The target is ABR034Wp from Eremothecium gossypii, and the sequence used here may cover just one domain of it. Its binding site is a surface of strands and neighbouring loops, where aromatic and aliphatic side chains lie among several lysines.

Target sequence: MSLTNGEENEEVLFCEKAKLLIFDSDTKGYTSRGVGELKLLRKKDDKGKVRVLMRSEGMGHVLLNTSVVKSFKYQPIDADNENLIKWPIITDGKLETFIIKVKQKADGRRLVGAVADAQQAMEGHHHHHH

The starting design is a 67-residue minibinder that meets this surface with two helices: PSPSERIKMIKFELEMIEEQMENVEKEIKETKDDEERKELKRILKMFEEAYEHLEKELEEEEAKEEQ

Computed backbone of the complex, before any changes:
């Protein structure tokens, strides 16, 4: 039996190459943290456990491994740039704000839809407005 | 980045944080679980502190631009 990284117990809701940008509070601008494969993963036996995992190209370093928070909004930066997705993260009580950049607007819409659907499934009956 | 670009980025960050705060405030009012409400209030406070910090940074950047 091979030991696993936990992904075999997760279903892949989204998988695309992406670039990760982080807001640098010192420069007041976004800088690249890396490029690699981004996956949106949900535990097969617990729809309340959804995470985003991103590994760098080449070396495979973890660029991002954080839970999707039901109370957060994951939205494109605006209607003209649907391939740029705002991604707030709290780590140890500290806010970090990322932008996930995918190549095509359709991929961005698919990511936003996948995370919204996953968040709705955490509630069990959400639809809506908002 | 130029001063005008920094101002735009700070305003962008403030808007994103405000959207998050509005959503968390709604969830605080709607939740029925006292422990969940406490956690949401901690999250809200963190967003509020980040908002206040960036608001000061924006004021400083705008003051430089207006000279």
């Amino acid at each position: 039996m091979s030991l696993t990284n936990g992904e075999e117990n997760e279903e892949v809701l989204f998988c695309e190459k992406a670039k990760l940008l982080i807001f640098d509070s010192d420069t007041k601008g976004y800088t690249s943290r890396g490029v690699g494969e981004l996956k949106l993963l949900r535990k097969k036996d617990d729809k309340g456990k959804v995470r985003v995992l991103m590994r760098s190209e080449g070396m495979g370093h973890v660029l991002l491994n954080t839970s999707v928070v039901k109370s957060f909004k994951y939205q494109p930066i605006d209607a003209d740039n649907e391939n740029l997705i705002k991604w707030p993260i709290i780590t140890d009580g500290k806010l970090e704000t990322f932008i996930i950049k995918v190549k095509q607007k359709a991929d961005g819409r698919r990511l936003v839809g996948a995370v919204a659907d996953a968040q709705q499934a955490m509630e069990g009956h959400h639809h809506h407005h908002h | 980045p130029s001063p005008s670009e920094r101002i735009k980025m700070i305003k962008f960050e403030l808007e994103m944080i405000e959207e998050q705060m509005e959503n968390v405030e709604k969830e605080i009012k709607e939740t029925k679980d006292d422990e969940e409400r406490k956690e949401l209030k901690r999250i809200l406070k963190m967003f509020e502190e980040a908002y206040e910090h960036l608001e000061k940074e924006l004021e400083e950047e705008e003051a430089k631009e207006e000279q």

All structures and binding effects below are computed predictions, so experiments might tell a different story.

At the start, the binder's first helix runs from target Lys28, past target Tyr30 and Lys86, to the target loop bearing Ser71, Phe72 and Lys73. Its second helix lays Met46 and Phe47 against target Phe72, Ile90 and Leu95. Each mutant is built on the template, meaning the best design so far, and compared with it. Residues belong to the binder unless marked as the target's.

The first mutant, p.Asp33Asn, is superior by the score and becomes the template. The change removes a negative charge from a binder loop. Neither side chain keeps up a contact with the target, so the interface does not explain the gain.

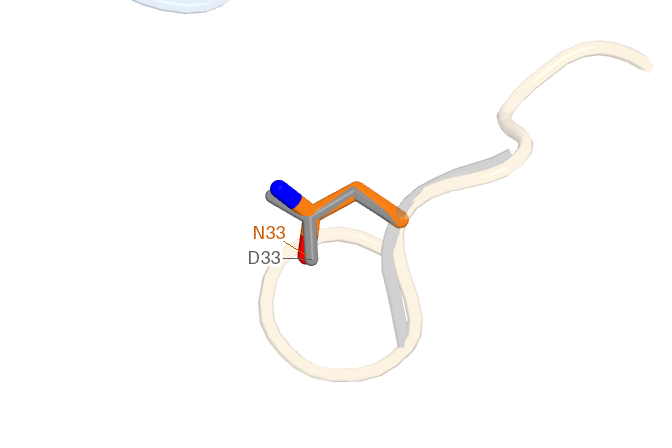
The p.Asp33Asn site, with the old binder laid onto the new pose, the old side chain in gray and the new in orange; target residues, blue in close-ups, are too distant to appear. Each close-up shows one of several predicted models, with close polar atoms joined by dashes; the description keeps to bonds found in a majority of the models.

Combining p.Glu13Tyr and p.Glu57Arg gives a far poorer predicted binder. In the template, Glu13 on the first helix lies against target Phe23, Tyr30 and Thr97 and hydrogen-bonds to the latter two. Glu57 on the second helix forms a salt bridge with target Lys28. The mutant cannot be placed reliably on the target. Tyrosine may be too bulky and arginine may repel the lysine, but their effects cannot be separated.

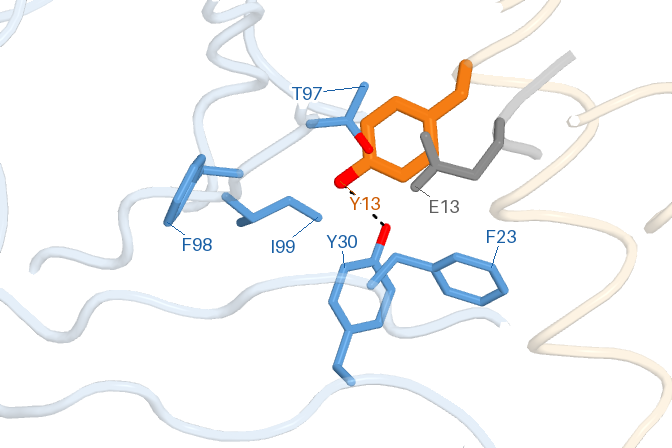
The p.Glu13Tyr change beside target Phe23, Tyr30 and Thr97.

With p.Gln20Glu, p.Glu27Thr and p.Glu57Arg, the design is predicted to bind much more weakly. On the template's first helix, Gln20 hydrogen-bonds to the backbone of target Lys73, and Glu27 touches target Ser71. The new contacts are unknown because the pose is uncertain. Glutamate lacks glutamine's hydrogen-bond donor, which could matter, as could the charge reversal beside target Lys28.

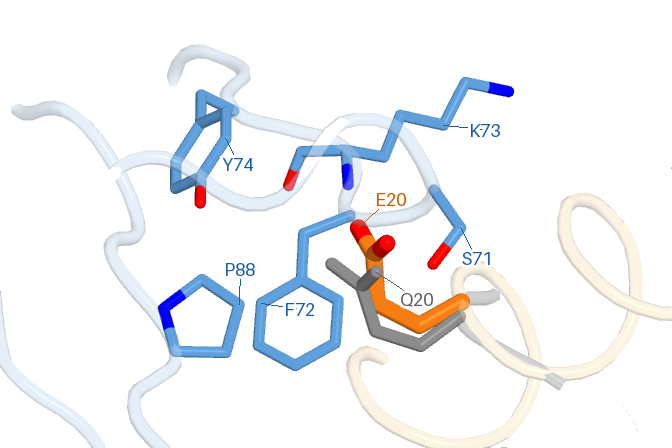
The p.Gln20Glu change near target Phe72, Lys73 and Pro88, with the mutant laid onto the template's pose.

The mutant with p.Glu27Phe and p.Ile43Asn is predicted to bind much more tightly, and both changes enter the template. Phe27 keeps the contact with target Ser71 and adds target Lys70, whose long aliphatic stem may suit an aromatic ring. On the second helix, Ile43 only grazes the target, whereas Asn43 settles against target Phe72 and Ile90. Phe47 now reaches target Ile90 too. This end of the binder seems to sit more snugly, though either change could be responsible.

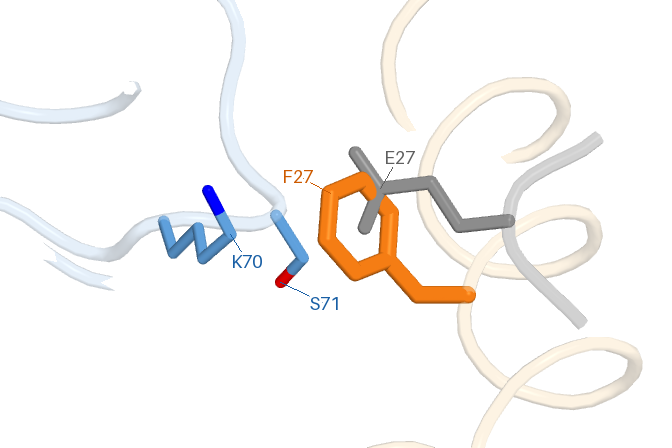
The p.Glu27Phe change with target Lys70 and Ser71.

Next, p.Asn23Ser yields a better predicted binder and is carried forward. At this first-helix position, both side chains hydrogen-bond to the backbone of target Ser71 and rest against target Lys73. The smaller serine may make that bond more comfortably, but the contacts themselves show no difference.

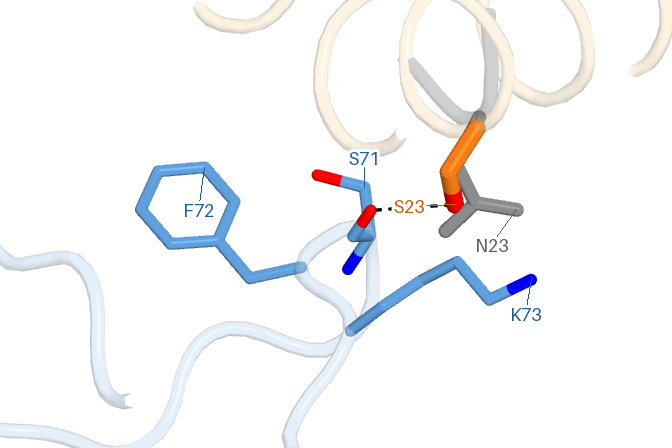
The p.Asn23Ser change alongside target Ser71, Phe72 and Lys73.

The mutant carrying p.Glu35Ala and p.Glu57Phe is about level by the score, so the template stays. Position 35, on the second helix, has no lasting target contact in either form. Phe57 still leans on target Lys28 but cannot form the salt bridge. Among other adjustments, Leu54 gains contact with that lysine, so new packing may offset the lost charge pair.

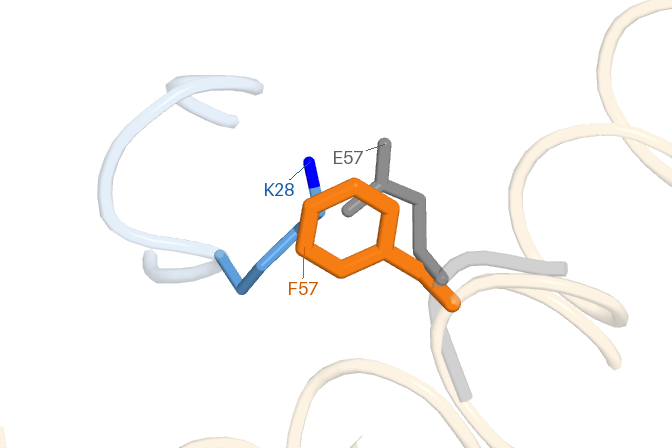
The p.Glu57Phe change next to target Lys28.

Shortening a first-helix acid with p.Glu19Asp leaves predicted binding essentially unchanged, and the change is not kept. Glu19 forms a salt bridge with target Lys86, while Asp19, one methylene shorter, only brushes target Lys73 and Lys86. The bridge apparently adds little, as is common for charge pairs that compete with water.

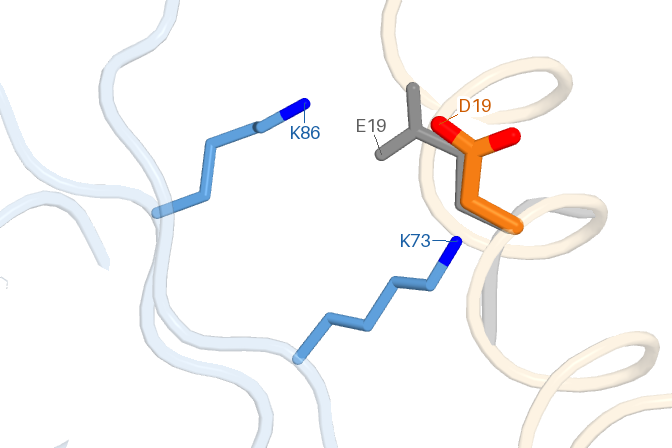
The p.Glu19Asp change with target Lys73 and Lys86.

Together, p.Ile10Leu and p.Glu13Ser make a mutant far inferior by the score. Ile10, on the first helix, touches target Lys28 in the template, and Glu13 spans target Phe23, Tyr30 and Thr97. No dependable bound arrangement emerges for the mutant. Cutting glutamate back to serine is the more drastic change chemically, but this pair alone cannot assign the blame.

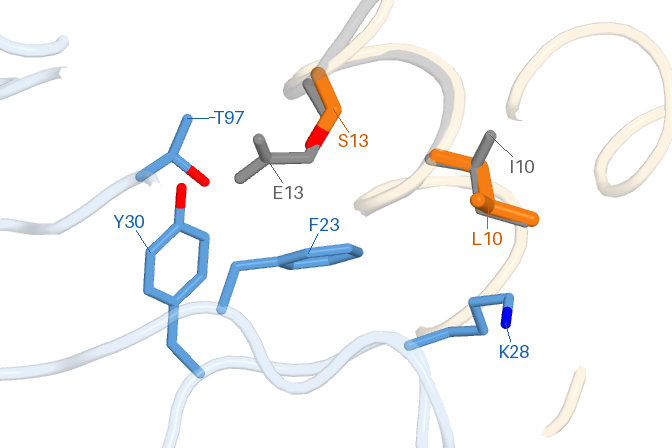
The p.Ile10Leu and p.Glu13Ser changes, laid onto the template's pose, with target Phe23, Lys28, Tyr30 and Thr97.

Pairing p.Pro1Val with p.Asn43Leu produces a much poorer predicted binder. At the binder's tip, Pro1 rests on target Thr27, which valine hardly reaches. Leu43 keeps target Phe72 but loses target Ile90, and Val24 loses its hold on target Phe72. Leucine might look like the natural partner for these nonpolar residues, yet shape may count for more than greasiness here. The terminal change could also contribute.

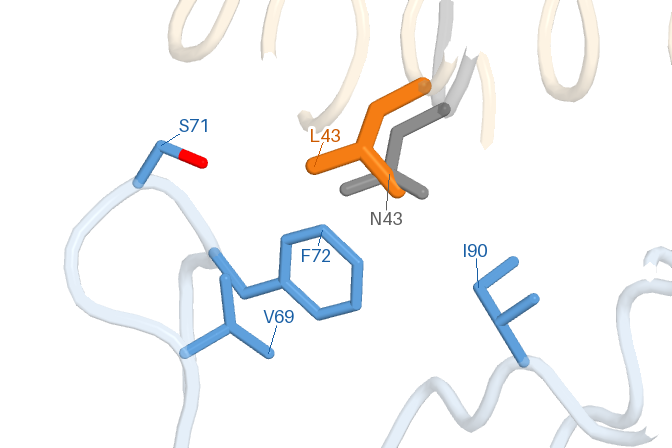
The p.Asn43Leu change among target Val69, Ser71, Phe72 and Ile90.

When p.Gln20Ser accompanies p.Glu57Arg, the result is far inferior by the score, and its pose is too uncertain to read. Serine may be too short to reach target Lys73 and Pro88 as Gln20 does. However, this is the third heavy loss involving Arg57, which makes a positive charge facing target Lys28 a shared suspect, though an unproven one.

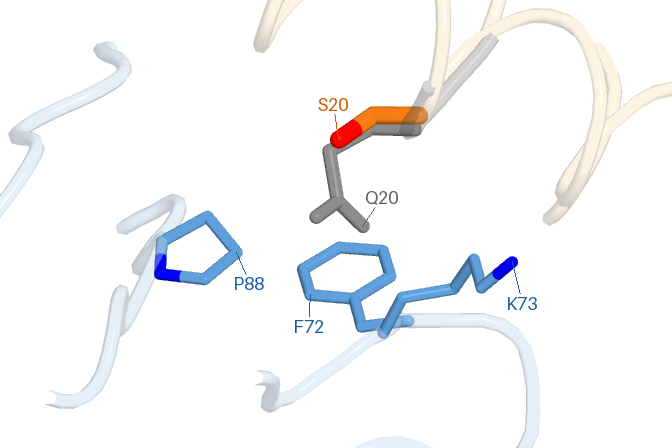
The p.Gln20Ser change, laid onto the template's pose, near target Phe72, Lys73 and Pro88.

The single mutant p.Glu13Ser is predicted to bind far more weakly. Serine still hydrogen-bonds to target Tyr30 and Thr97, but glutamate's packing against target Phe23 and Tyr30 is gone. The binder shifts, parting Ile10 from target Lys28, and Asn43 and Phe47 from target Ile90. Glutamate's length probably lets it make those bonds while the rest of the interface stays seated. This change could by itself account for the earlier loss with p.Ile10Leu.

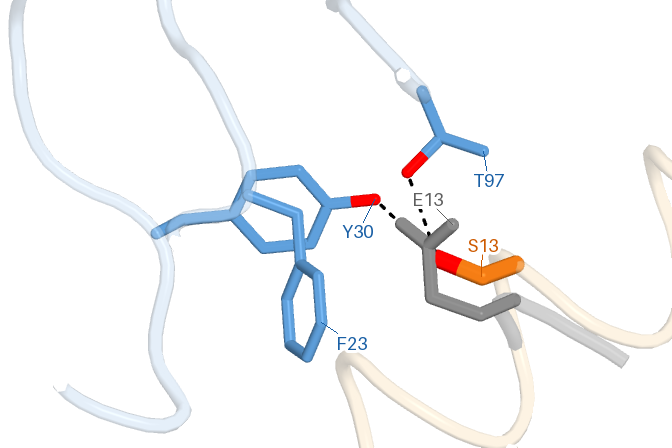
The p.Glu13Ser change with target Phe23, Tyr30 and Thr97.

Introducing p.Glu13Asp and p.Glu19Arg gives a far poorer predicted binder, with no trustworthy placement on the target. Aspartate keeps the charge of Glu13 but may lack its reach toward target Tyr30 and Thr97. Arginine puts a like charge where Glu19 pairs with target Lys86. Either could drive the loss.

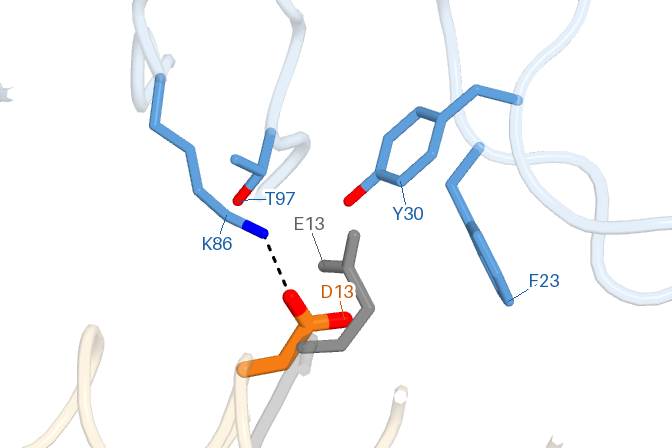
The p.Glu13Asp change near target Phe23, Tyr30, Lys86 and Thr97.

The combination of p.Phe12Ile, p.Gln20Asn and p.Lys64Ile is superior by the score, and all three join the template. On the first helix, Phe12 touches target Tyr30, Ile77, Lys86 and Ile99, of which Ile12 retains only Ile77. Asn20 preserves the hydrogen bond to the backbone of target Lys73 but gives up target Pro88, which Met16 and Phe47 now contact. Met9 gains target Gly29, while position 64, on the second helix, has no lasting contact before or after. Smaller side chains may let their neighbours settle closer, but no single change can be credited.

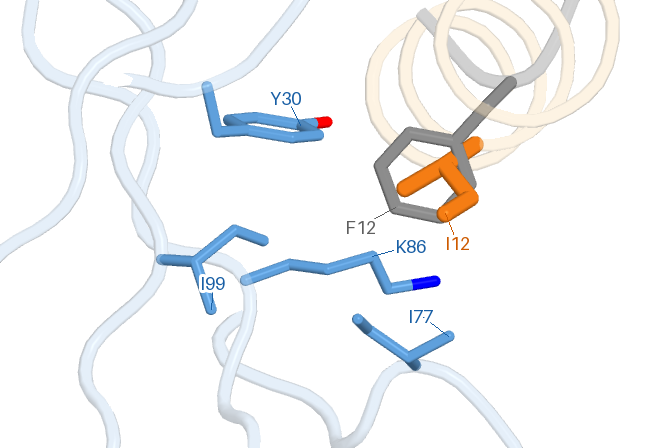
The p.Phe12Ile change among target Tyr30, Ile77, Lys86 and Ile99.

Tested alone, p.Glu35Ala makes no real difference to predicted binding and is left out. This fits a position where neither glutamate nor alanine consistently meets the target.

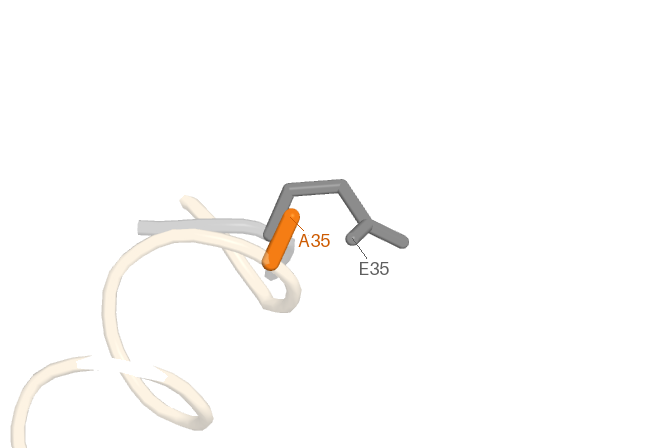
The p.Glu35Ala site, with no target residue near enough to be drawn.

With p.Arg6Ser, p.Met16Val and p.Phe47Leu, the mutant is predicted to bind much more weakly. On the first helix, Ser6 still touches target Lys28, and Val16 keeps methionine's partners, target Lys86, Pro88 and Thr97. Phe47 covers target Phe72, Pro88, Ile90 and Leu95, but Leu47 reaches only the last. Ile12, Glu13 and Asn20 also lose packing, and a new salt bridge from Glu36 to target Lys70 evidently does not compensate. Losing the ring is a plausible cause, although it is not isolated.

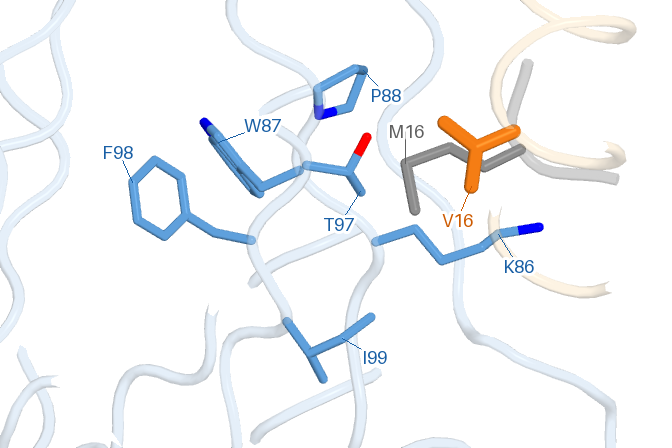
The p.Met16Val change facing target Lys86, Pro88 and Thr97.

The p.Arg6Lys mutant is roughly equal by the score, so the template keeps arginine. Both long, positively charged side chains lie against target Lys28, presumably through their aliphatic stems.

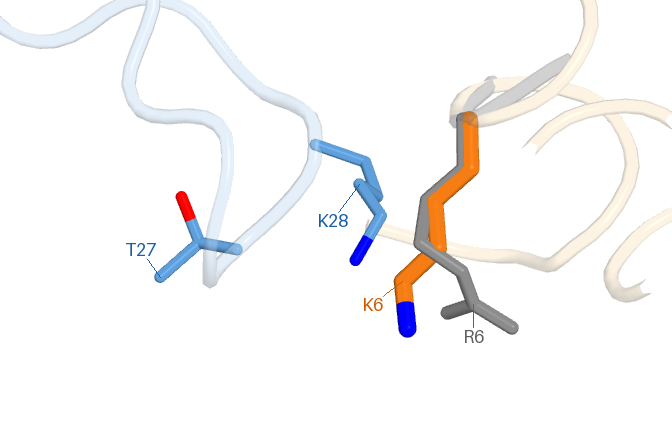
The p.Arg6Lys change beside target Thr27 and Lys28.

Bringing together p.Arg6Pro, p.Met16Thr and p.Phe47Trp yields a much poorer predicted binder. Pro6 maintains contact with target Lys28, though proline can strain a helix. Thr16 keeps target Lys86 but loses target Pro88 and Thr97. The larger Trp47 misses target Ile90, while Val24 and Asn43 part from target Phe72. An oversized ring or a short, branched residue at position 16 could each upset the fit.

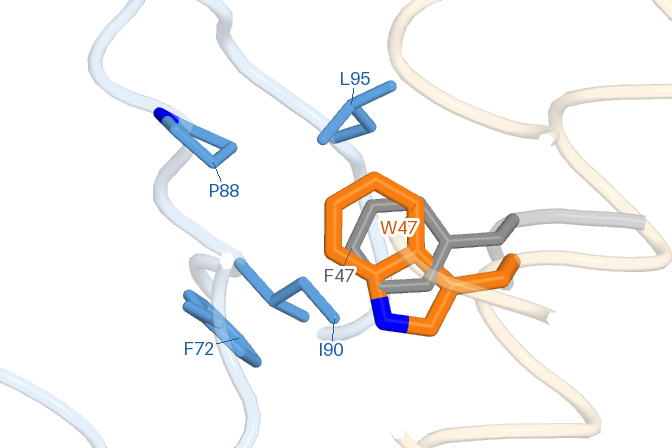
The p.Phe47Trp change against target Phe72, Pro88, Ile90 and Leu95.

The best design overall carries p.Phe12Ile, p.Gln20Asn, p.Asn23Ser, p.Glu27Phe, p.Asp33Asn, p.Ile43Asn and p.Lys64Ile. It is predicted to bind far more tightly than the starting design, with a confidently modelled interface.

Final sequence: PSPSERIKMIKIELEMIEENMESVEKFIKETKNDEERKELKRNLKMFEEAYEHLEKELEEEEAIEEQ

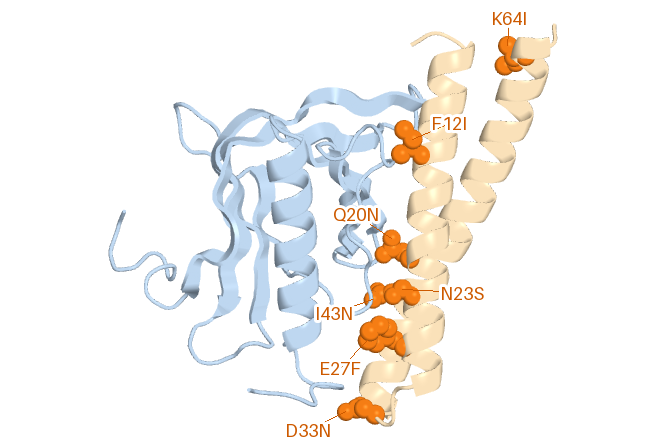
The whole final complex, with the target in pale blue, the binder in pale orange and side chains that differ from the start as orange spheres.

The predictions most clearly favor glutamate at position 13, long enough to lie against target Phe23 and Tyr30 while hydrogen-bonding to target Tyr30 and Thr97. They also favor keeping Met16 and Phe47 over the nonpolar patch around target Pro88, although that evidence comes from combined changes. Along the target's Lys70 to Lys73 loop, the preferred designs offer a neutral amide at position 20 and serine at 23 for backbone hydrogen bonds, together with an aromatic ring at 27 and asparagine at 43.

The salt bridges from positions 19 and 57 appear dispensable, but every mutant with arginine at either site is far inferior by the score, always in company with other changes. The predictions therefore argue against positive charges at those two positions, against shortening or enlarging Glu13, and, more tentatively, against short, branched residues at 16 or resizing Phe47.